The target is a bacteriocin immunity protein from Prochlorococcus.

Target sequence: MNQTYFDELFERWQAADEVDAETLQLIKDTVRFTQETSDDSLRGHARQLLSDVYHLPSTPQEMALIGEALEGTGTAPPEIPPEDNGYGL

Starting minibinder sequence: NSRIEILREEIEIFRERLEYLKERAENKVEIIEELEERIADADDDDDDADRYRRDLYYNTLHLRLLEKMIRRSEEFLRELEEELEEAEAA

The two are predicted to dock like this:
Amino acid sequence: MNQTYFDELFERWQAADEVDAETLQLIKDTVRFTQETSDDSLRGHARQLLSDVYHLPSTPQEMALIGEALEGTGTAPPEIPPEDNGYGL
Amino acid sequence: NSRIEILREEIEIFRERLEYLKERAENKVEIIEELEERIADADDDDDDADRYRRDLYYNTLHLRLLEKMIRRSEEFLRELEEELEEAEAA
């Protein structure tokens, strides 16, 4: 996982319009990048991005993925999302 | 009634989340300004200068994304507030 791939992730996030199936895949791909990259700086940027995404209206599945990925990193996710919210952005 | 209570709780949660995103954007502006100063002070062959330029690039992209997230969250929150207003008007 390199810088070119990370640049593509940013472009996908910027192009993501609203709620769609691509948002879940974007979260999965960004989480995978934090796990597989050898670049500590890019990993930090990706984690910050996930932390910000955690504050968007999103599904419980998306929030759980981000929360698990950020656990113990010092980039703490926000409070537990409302479980029965149902706003799948 | 329970729908009104649910909407009030959701509105409060998303007001807090929106404030988080706004604080993040403000922090990014400060980081960008600091990076710009360090780049201006760096020698041409300073290995740290390349790191600063890359961080500046990603912080700038991130700020642009945060501005989009904030606008989206403001629209979502406005919709919830309208829904609450309708529910309270009875």

All structures and binding outcomes described here are computational predictions, not measurements.

## Design 1: Met69Glu

Met69Glu changes a residue on the binder's second helix that rests against target Asp52, Val53 and Leu56. The design ranks worse than the parent sequence, at this point the starting minibinder, and is dropped. The binder shifts, and Glu69 retains only Leu56. A carboxylate is probably ill suited to a partly nonpolar patch bordered by an aspartate.

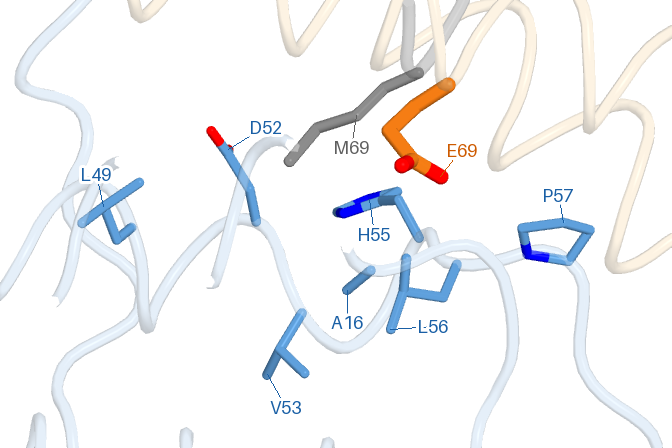
Met69Glu near target Asp52, Val53 and Leu56, with the old side chain gray, the new one orange and target residues blue. The close-ups each come from a single predicted structure, whose polar contacts are dashed; only those that persist from model to model count as bonds in the text.

## Design 2: Tyr58Trp

Binder Tyr58, also on the second helix, hydrogen-bonds to target Gln3 and Asp7 and lies against Phe6, Phe10, Leu42 and His45. Tyr58Trp ranks about the same, so the parent sequence stays. Tryptophan preserves most of this packing and the Asp7 bond, but loses Phe10 and the Gln3 bond. The site appears to accept either aromatic ring.

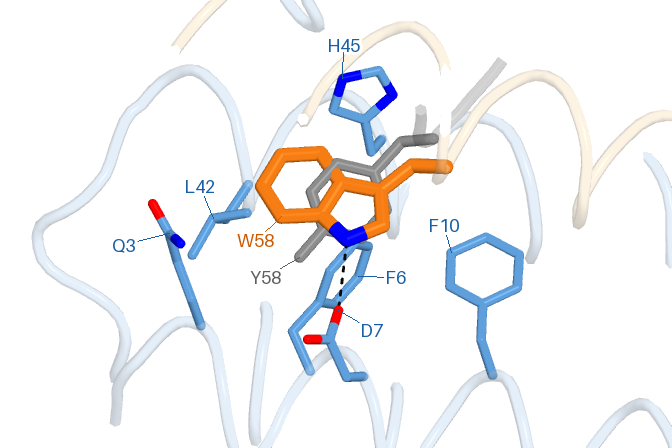
Tyr58Trp among target Gln3, Phe6, Asp7, Phe10, Leu42 and His45.

## Design 3: Arg64His

Arg64His replaces a second-helix residue that leans on target Gln14. The ranking is essentially unchanged, and the edit is not kept. His64 only grazes Gln14, while the backbone of binder Leu61 gains a hydrogen bond to it. The arginine contact seems dispensable.

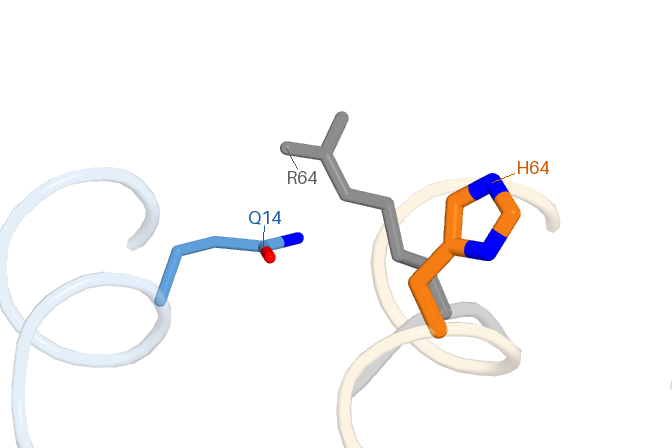
Arg64His beside target Gln14.

## Design 4: Lys68Phe

On the second helix, binder Lys68 hydrogen-bonds to the backbone of target Trp13, Gln14 and Ala16, where a helix gives way to a loop. Lys68Phe ranks far worse and is discarded. Phe68 meets target Asp17 but makes none of those bonds. The lysine amine probably caps the carbonyls exposed at the helix end, which a phenyl ring cannot do.

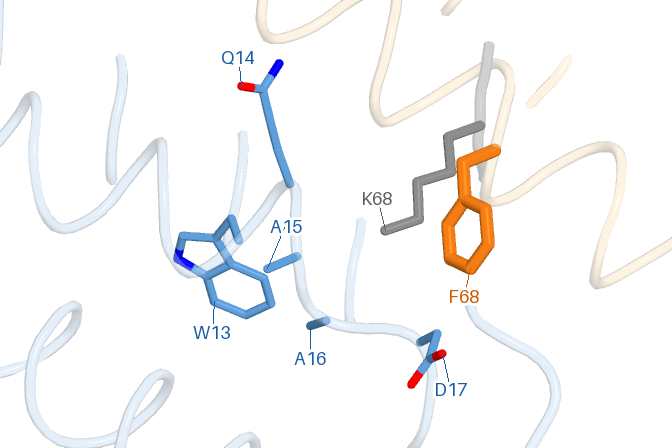
Lys68Phe near target Trp13, Gln14, Ala16 and Asp17.

## Design 5: Arg72Ile

Arg72Ile alters a second-helix residue in marginal contact with target Glu18. It ranks level with the parent sequence, which is retained. Ile72 only brushes target Asp17 and Leu56, suggesting that neither side chain contributes much in this arrangement.

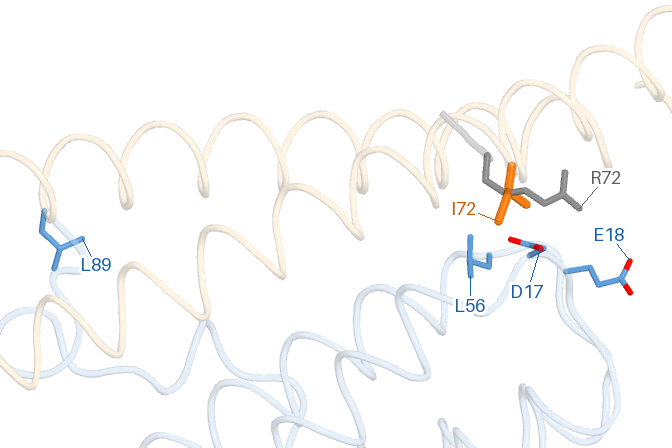
Arg72Ile near target Asp17, Glu18 and Leu56.

## Design 6: Ser73Trp

Binder Ser73 sits on the second helix, just within reach of target Leu56 and Pro57. With Ser73Trp, the design ranks worse and is set aside. Trp73 contacts both residues and target His55, whose backbone it also hydrogen-bonds. However, the binder moves, separating its Phe14 from Pro57 and its Arg17 from His55. The large ring may gain its contacts by displacing those of the first helix.

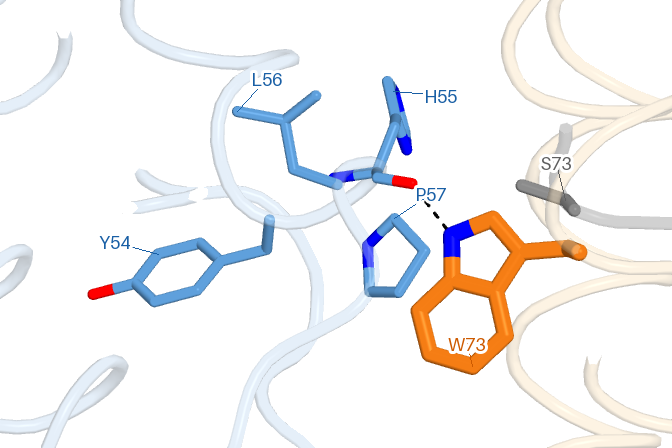
Ser73Trp beside target His55, Leu56 and Pro57.

## Design 7: Ile13Met

Ile13Met changes a residue on the binder's first helix that touches Pro82 in the target's tail. The design ranks neither better nor worse and is not adopted. Met13 finds no consistent partner, so the proline contact appears to matter little.

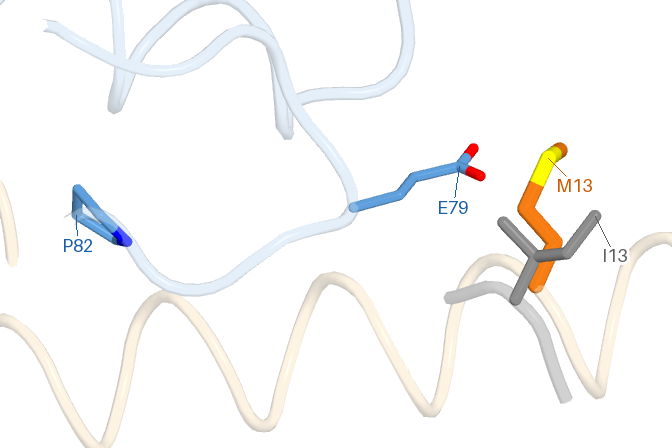
Ile13Met near target Glu79 and Pro82.

## Design 8: Tyr20Arg

Binder Tyr20, on the first helix, hydrogen-bonds to target Ser51 and lies against His55. Tyr20Arg ranks worse, leaving the parent sequence in place. Arg20 keeps His55 but not Ser51, and binder Leu21 and Arg24 lose their packing against target Asp52. A flat, neutral ring may suit the histidine better than a flexible cation does.

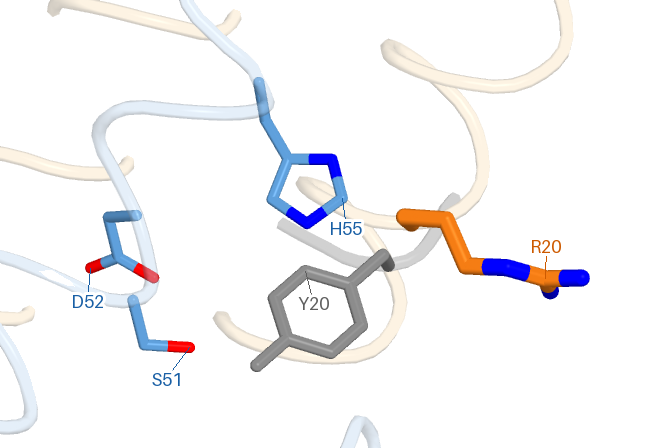
Tyr20Arg near target Ser51, Asp52 and His55.

## Design 9: Arg17Asn

Arg17Asn shortens another first-helix residue that rests on target His55. This design ranks worse than the parent sequence and is rejected. Asn17 still touches His55, though binder Leu21 moves off target Asp52. The contacts offer no clear explanation, but the arginine's reach or its charge near an acidic target may matter.

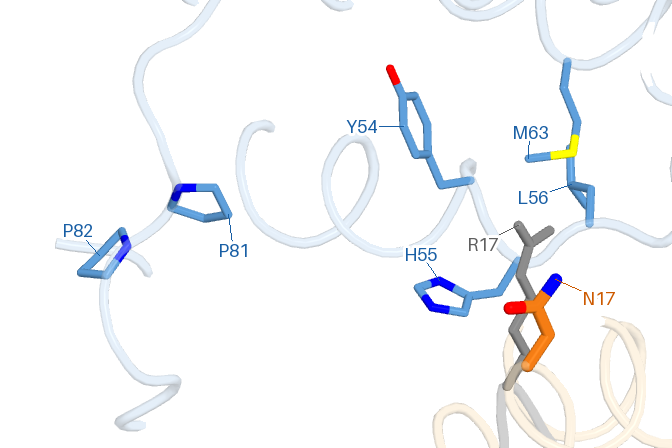
Arg17Asn near target Tyr54, His55 and Leu56.

## Design 10: Glu16Asp

Binder Glu16, on the first helix, has no lasting contact with the target. Glu16Asp leaves the ranking about where it was and is not carried forward. Asp16 also lacks a partner, consistent with a conservative exchange outside the interface.

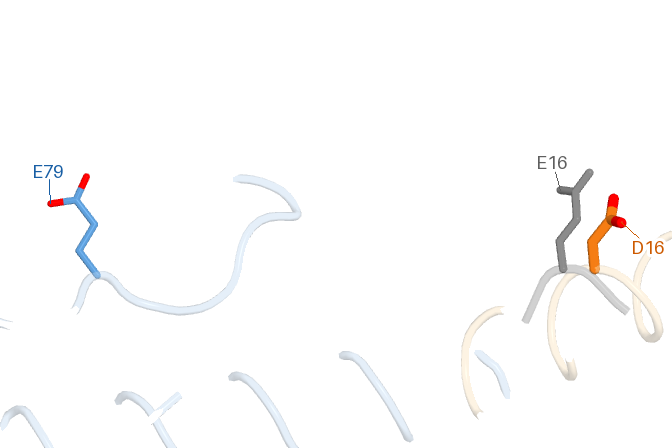
Glu16Asp with target Glu79.

## Design 11: Arg72Leu

Arg72Leu returns to the binder residue that skims target Glu18. The result ranks on a par with the parent sequence, which stands. Leu72 settles against target Asp17, and binder Tyr20 switches its hydrogen bond from target Ser51 to Asp52. As with isoleucine, there seems to be little at position 72 to lose.

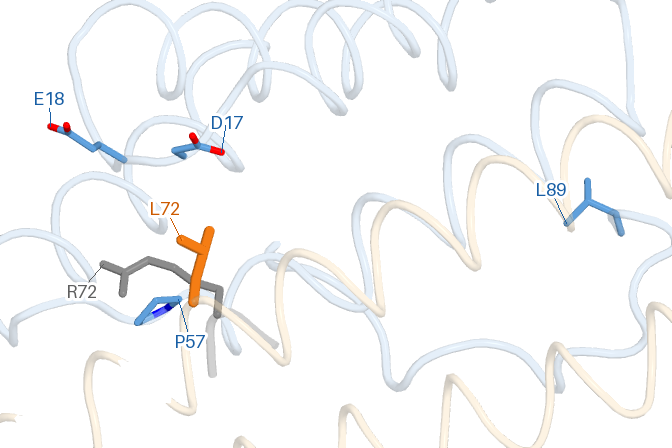
Arg72Leu near target Asp17 and Glu18.

## Design 12: Arg64Lys

Arg64Lys places a different basic residue at the binder's contact with target Gln14. No appreciable change in rank follows, and the edit is not kept. Lys64 makes the same contact. Together with the histidine result, this points to a permissive position.

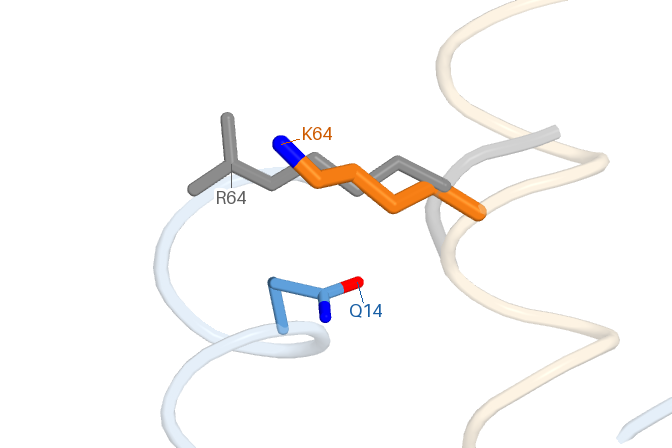
Arg64Lys beside target Gln14.

## Design 13: Arg24Leu

From the first helix, binder Arg24 lies against target Asp52 and forms a salt bridge with it. Arg24Leu ranks worse and is dropped. Leu24 hardly reaches the aspartate, and the neighboring binder residues Arg17, Tyr20 and Leu21 also lose contacts. The charge pair probably helps hold this helix against the target.

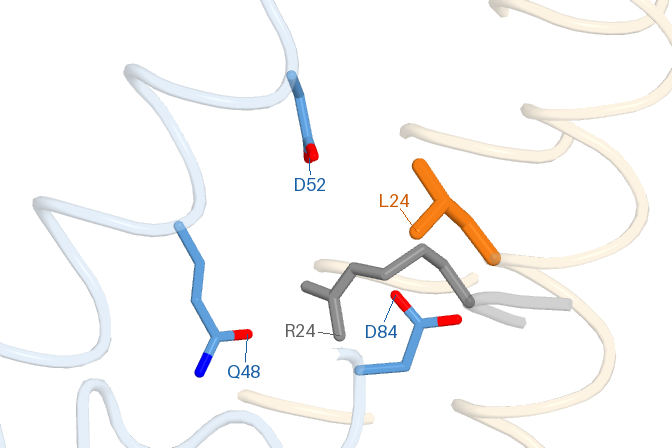
Arg24Leu near target Gln48, Asp52 and Asp84.

## Design 14: Leu65Trp

Leu65Trp enlarges a second-helix residue that contacts target Trp13 and Leu49. The design ranks better and becomes the parent sequence. Trp65 keeps both partners and extends to target Asp52 and Leu56. As the binder repositions, its Arg17 gains hydrogen bonds to the backbone of target Leu56 and Ser58, although its Tyr20 loses the Ser51 bond. The indole likely fills a largely hydrophobic site more completely than leucine.

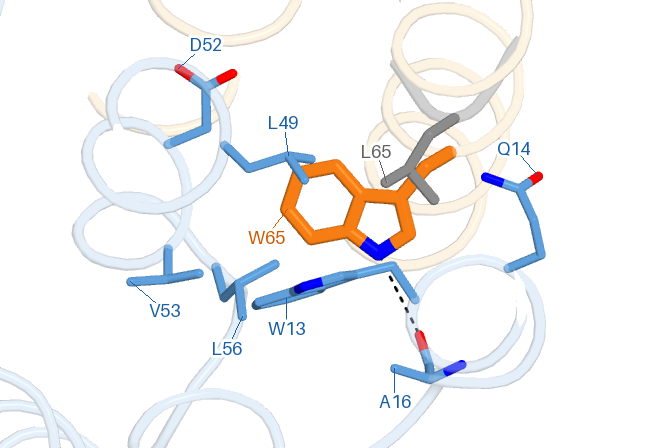
Leu65Trp among target Trp13, Leu49, Asp52 and Leu56.

## Design 15: Leu61Phe

In the new parent sequence, second-helix Leu61 touches target Phe10 and Gln14, with a hydrogen bond from its backbone to Gln14. Leu61Phe ranks worse and is not retained. Phe61 preserves these contacts and adds target Glu11, but binder Arg24 and Lys28 lose salt bridges to Asp84 in the target's tail. The local contacts do not explain the decline, though the distant losses may contribute.

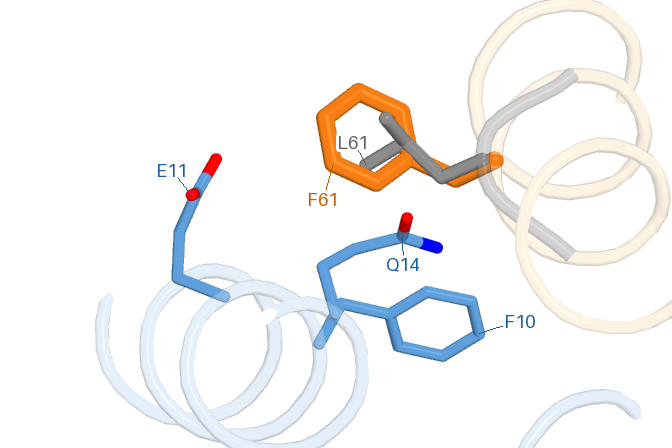
Leu61Phe beside target Phe10, Glu11 and Gln14.

## Design 16: Tyr58Gly

Tyr58Gly removes the binder ring that sits among target Phe6, Phe10, Leu42 and His45 and hydrogen-bonds to Asp7. The design ranks far worse, and the parent sequence is kept. Gly58 has only a faint contact with His45, and binder Arg54 loses target Gln3 and Leu42. Since tryptophan was tolerated earlier, the likely cause is the loss of aromatic bulk, perhaps compounded by glycine's tendency to destabilize helices.

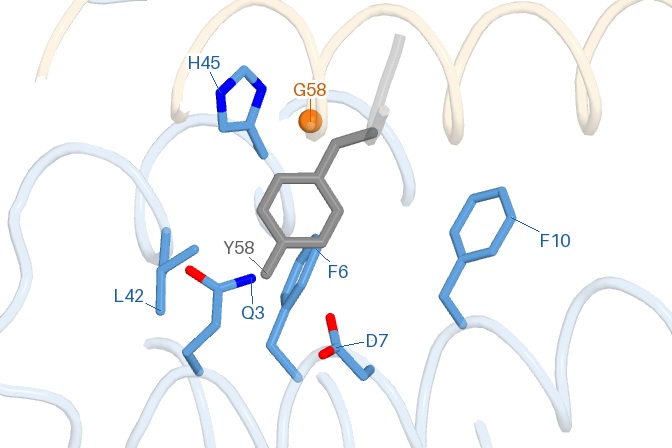
Tyr58Gly among target Phe6, Asp7, Phe10, Leu42 and His45.

## Design 17: Phe76Arg

Binder Phe76, farther along the second helix, rests on target Pro57. Phe76Arg ranks better and joins Leu65Trp in the parent sequence. Arg76 gives up the proline for a salt bridge with target Glu62. On the first helix, binder Glu10 and Ile13 now reach target Pro60 and Met63, respectively. Pairing with a nearby acid appears more valuable here than covering the proline.

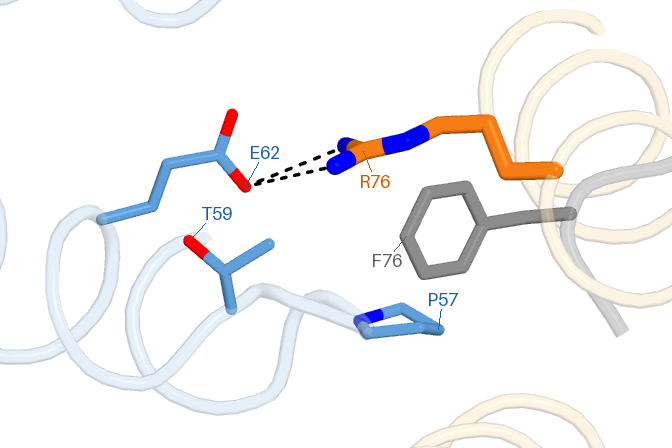
Phe76Arg near target Pro57 and Glu62.

## Design 18: Arg72Leu

Arg72Leu is now applied to the Leu65Trp/Phe76Arg parent sequence, in which Arg72 contacts target Asp17 and hydrogen-bonds to its backbone. This time it ranks worse and is discarded. Leu72 still touches Asp17 but cannot make the bond, and the binder's contacts with target Pro60 and Met63 disappear. The same edit was probably harmless earlier because the arginine was not yet engaged.

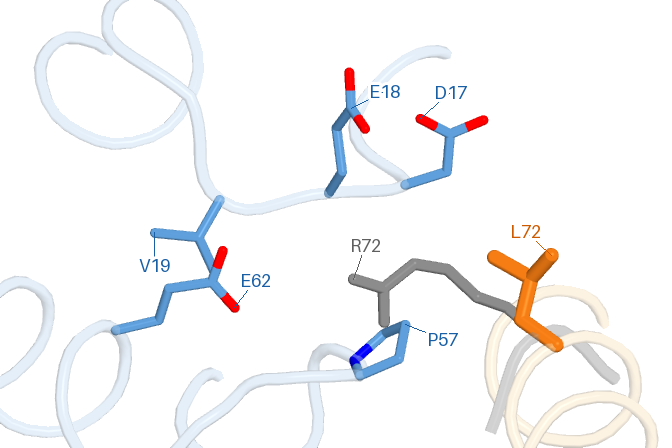
Arg72Leu near target Asp17, Glu18 and Glu62.

## Design 19: Glu10Tyr

Glu10Tyr changes the first-helix residue lying against target Pro60. It ranks much like the parent sequence and is not adopted. Tyr10 makes the same contact, suggesting that this edge of the interface has little preference between the two side chains.

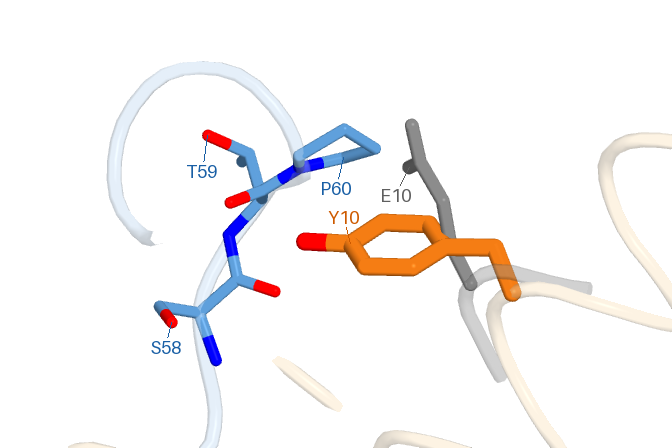
Glu10Tyr near target Ser58, Thr59 and Pro60.

## Final design

The best design carries Leu65Trp/Phe76Arg. It ranks far better than the starting minibinder, and its interface is predicted with confidence.

Final sequence: NSRIEILREEIEIFRERLEYLKERAENKVEIIEELEERIADADDDDDDADRYRRDLYYNTLHLRWLEKMIRRSEERLRELEEELEEAEAA

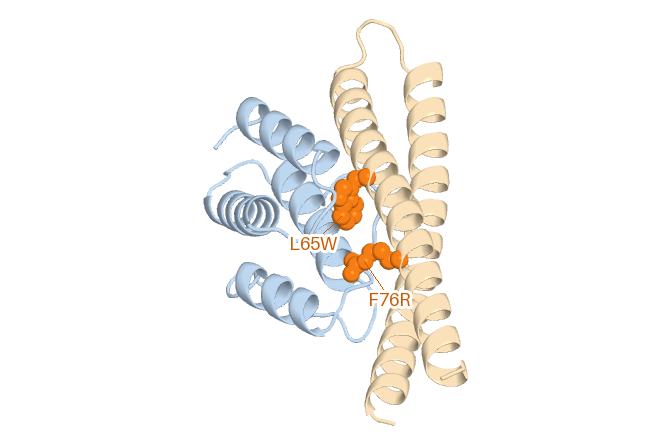
The final complex, with the target pale blue, the binder pale orange and the side chains that differ from the start as orange spheres.

## What the predictions favor

The predictions favor a second helix that presents large aromatic side chains to the target's hydrophobic sites. Binder position 58 takes tyrosine or tryptophan against target Phe6, Leu42 and His45. Position 65 prefers tryptophan to leucine, spanning target Trp13, Leu49, Val53 and Leu56 in the final model.

Around this core, they favor basic residues with specific partners. Binder Lys68 bonds to the target backbone at Trp13, Gln14 and Ala16. Binder Arg24 pairs with target Asp52 and Asp84, Arg76 pairs with target Glu62, and Arg72 matters once it engages the target's Asp17 backbone. Beside target His55, the original binder Arg17 and Tyr20 are preferred to the replacements tried. Binder positions 10, 13, 16 and 64 tolerate the edits tested.

The predictions argue against emptying position 58, replacing engaged basic residues with hydrophobic ones, or placing an acid at position 69 near target Asp52. They also disfavor phenylalanine at 61 and tryptophan at 73, both of which add local contacts while others are lost elsewhere. Extra bulk is favored only where the target appears to have room for it.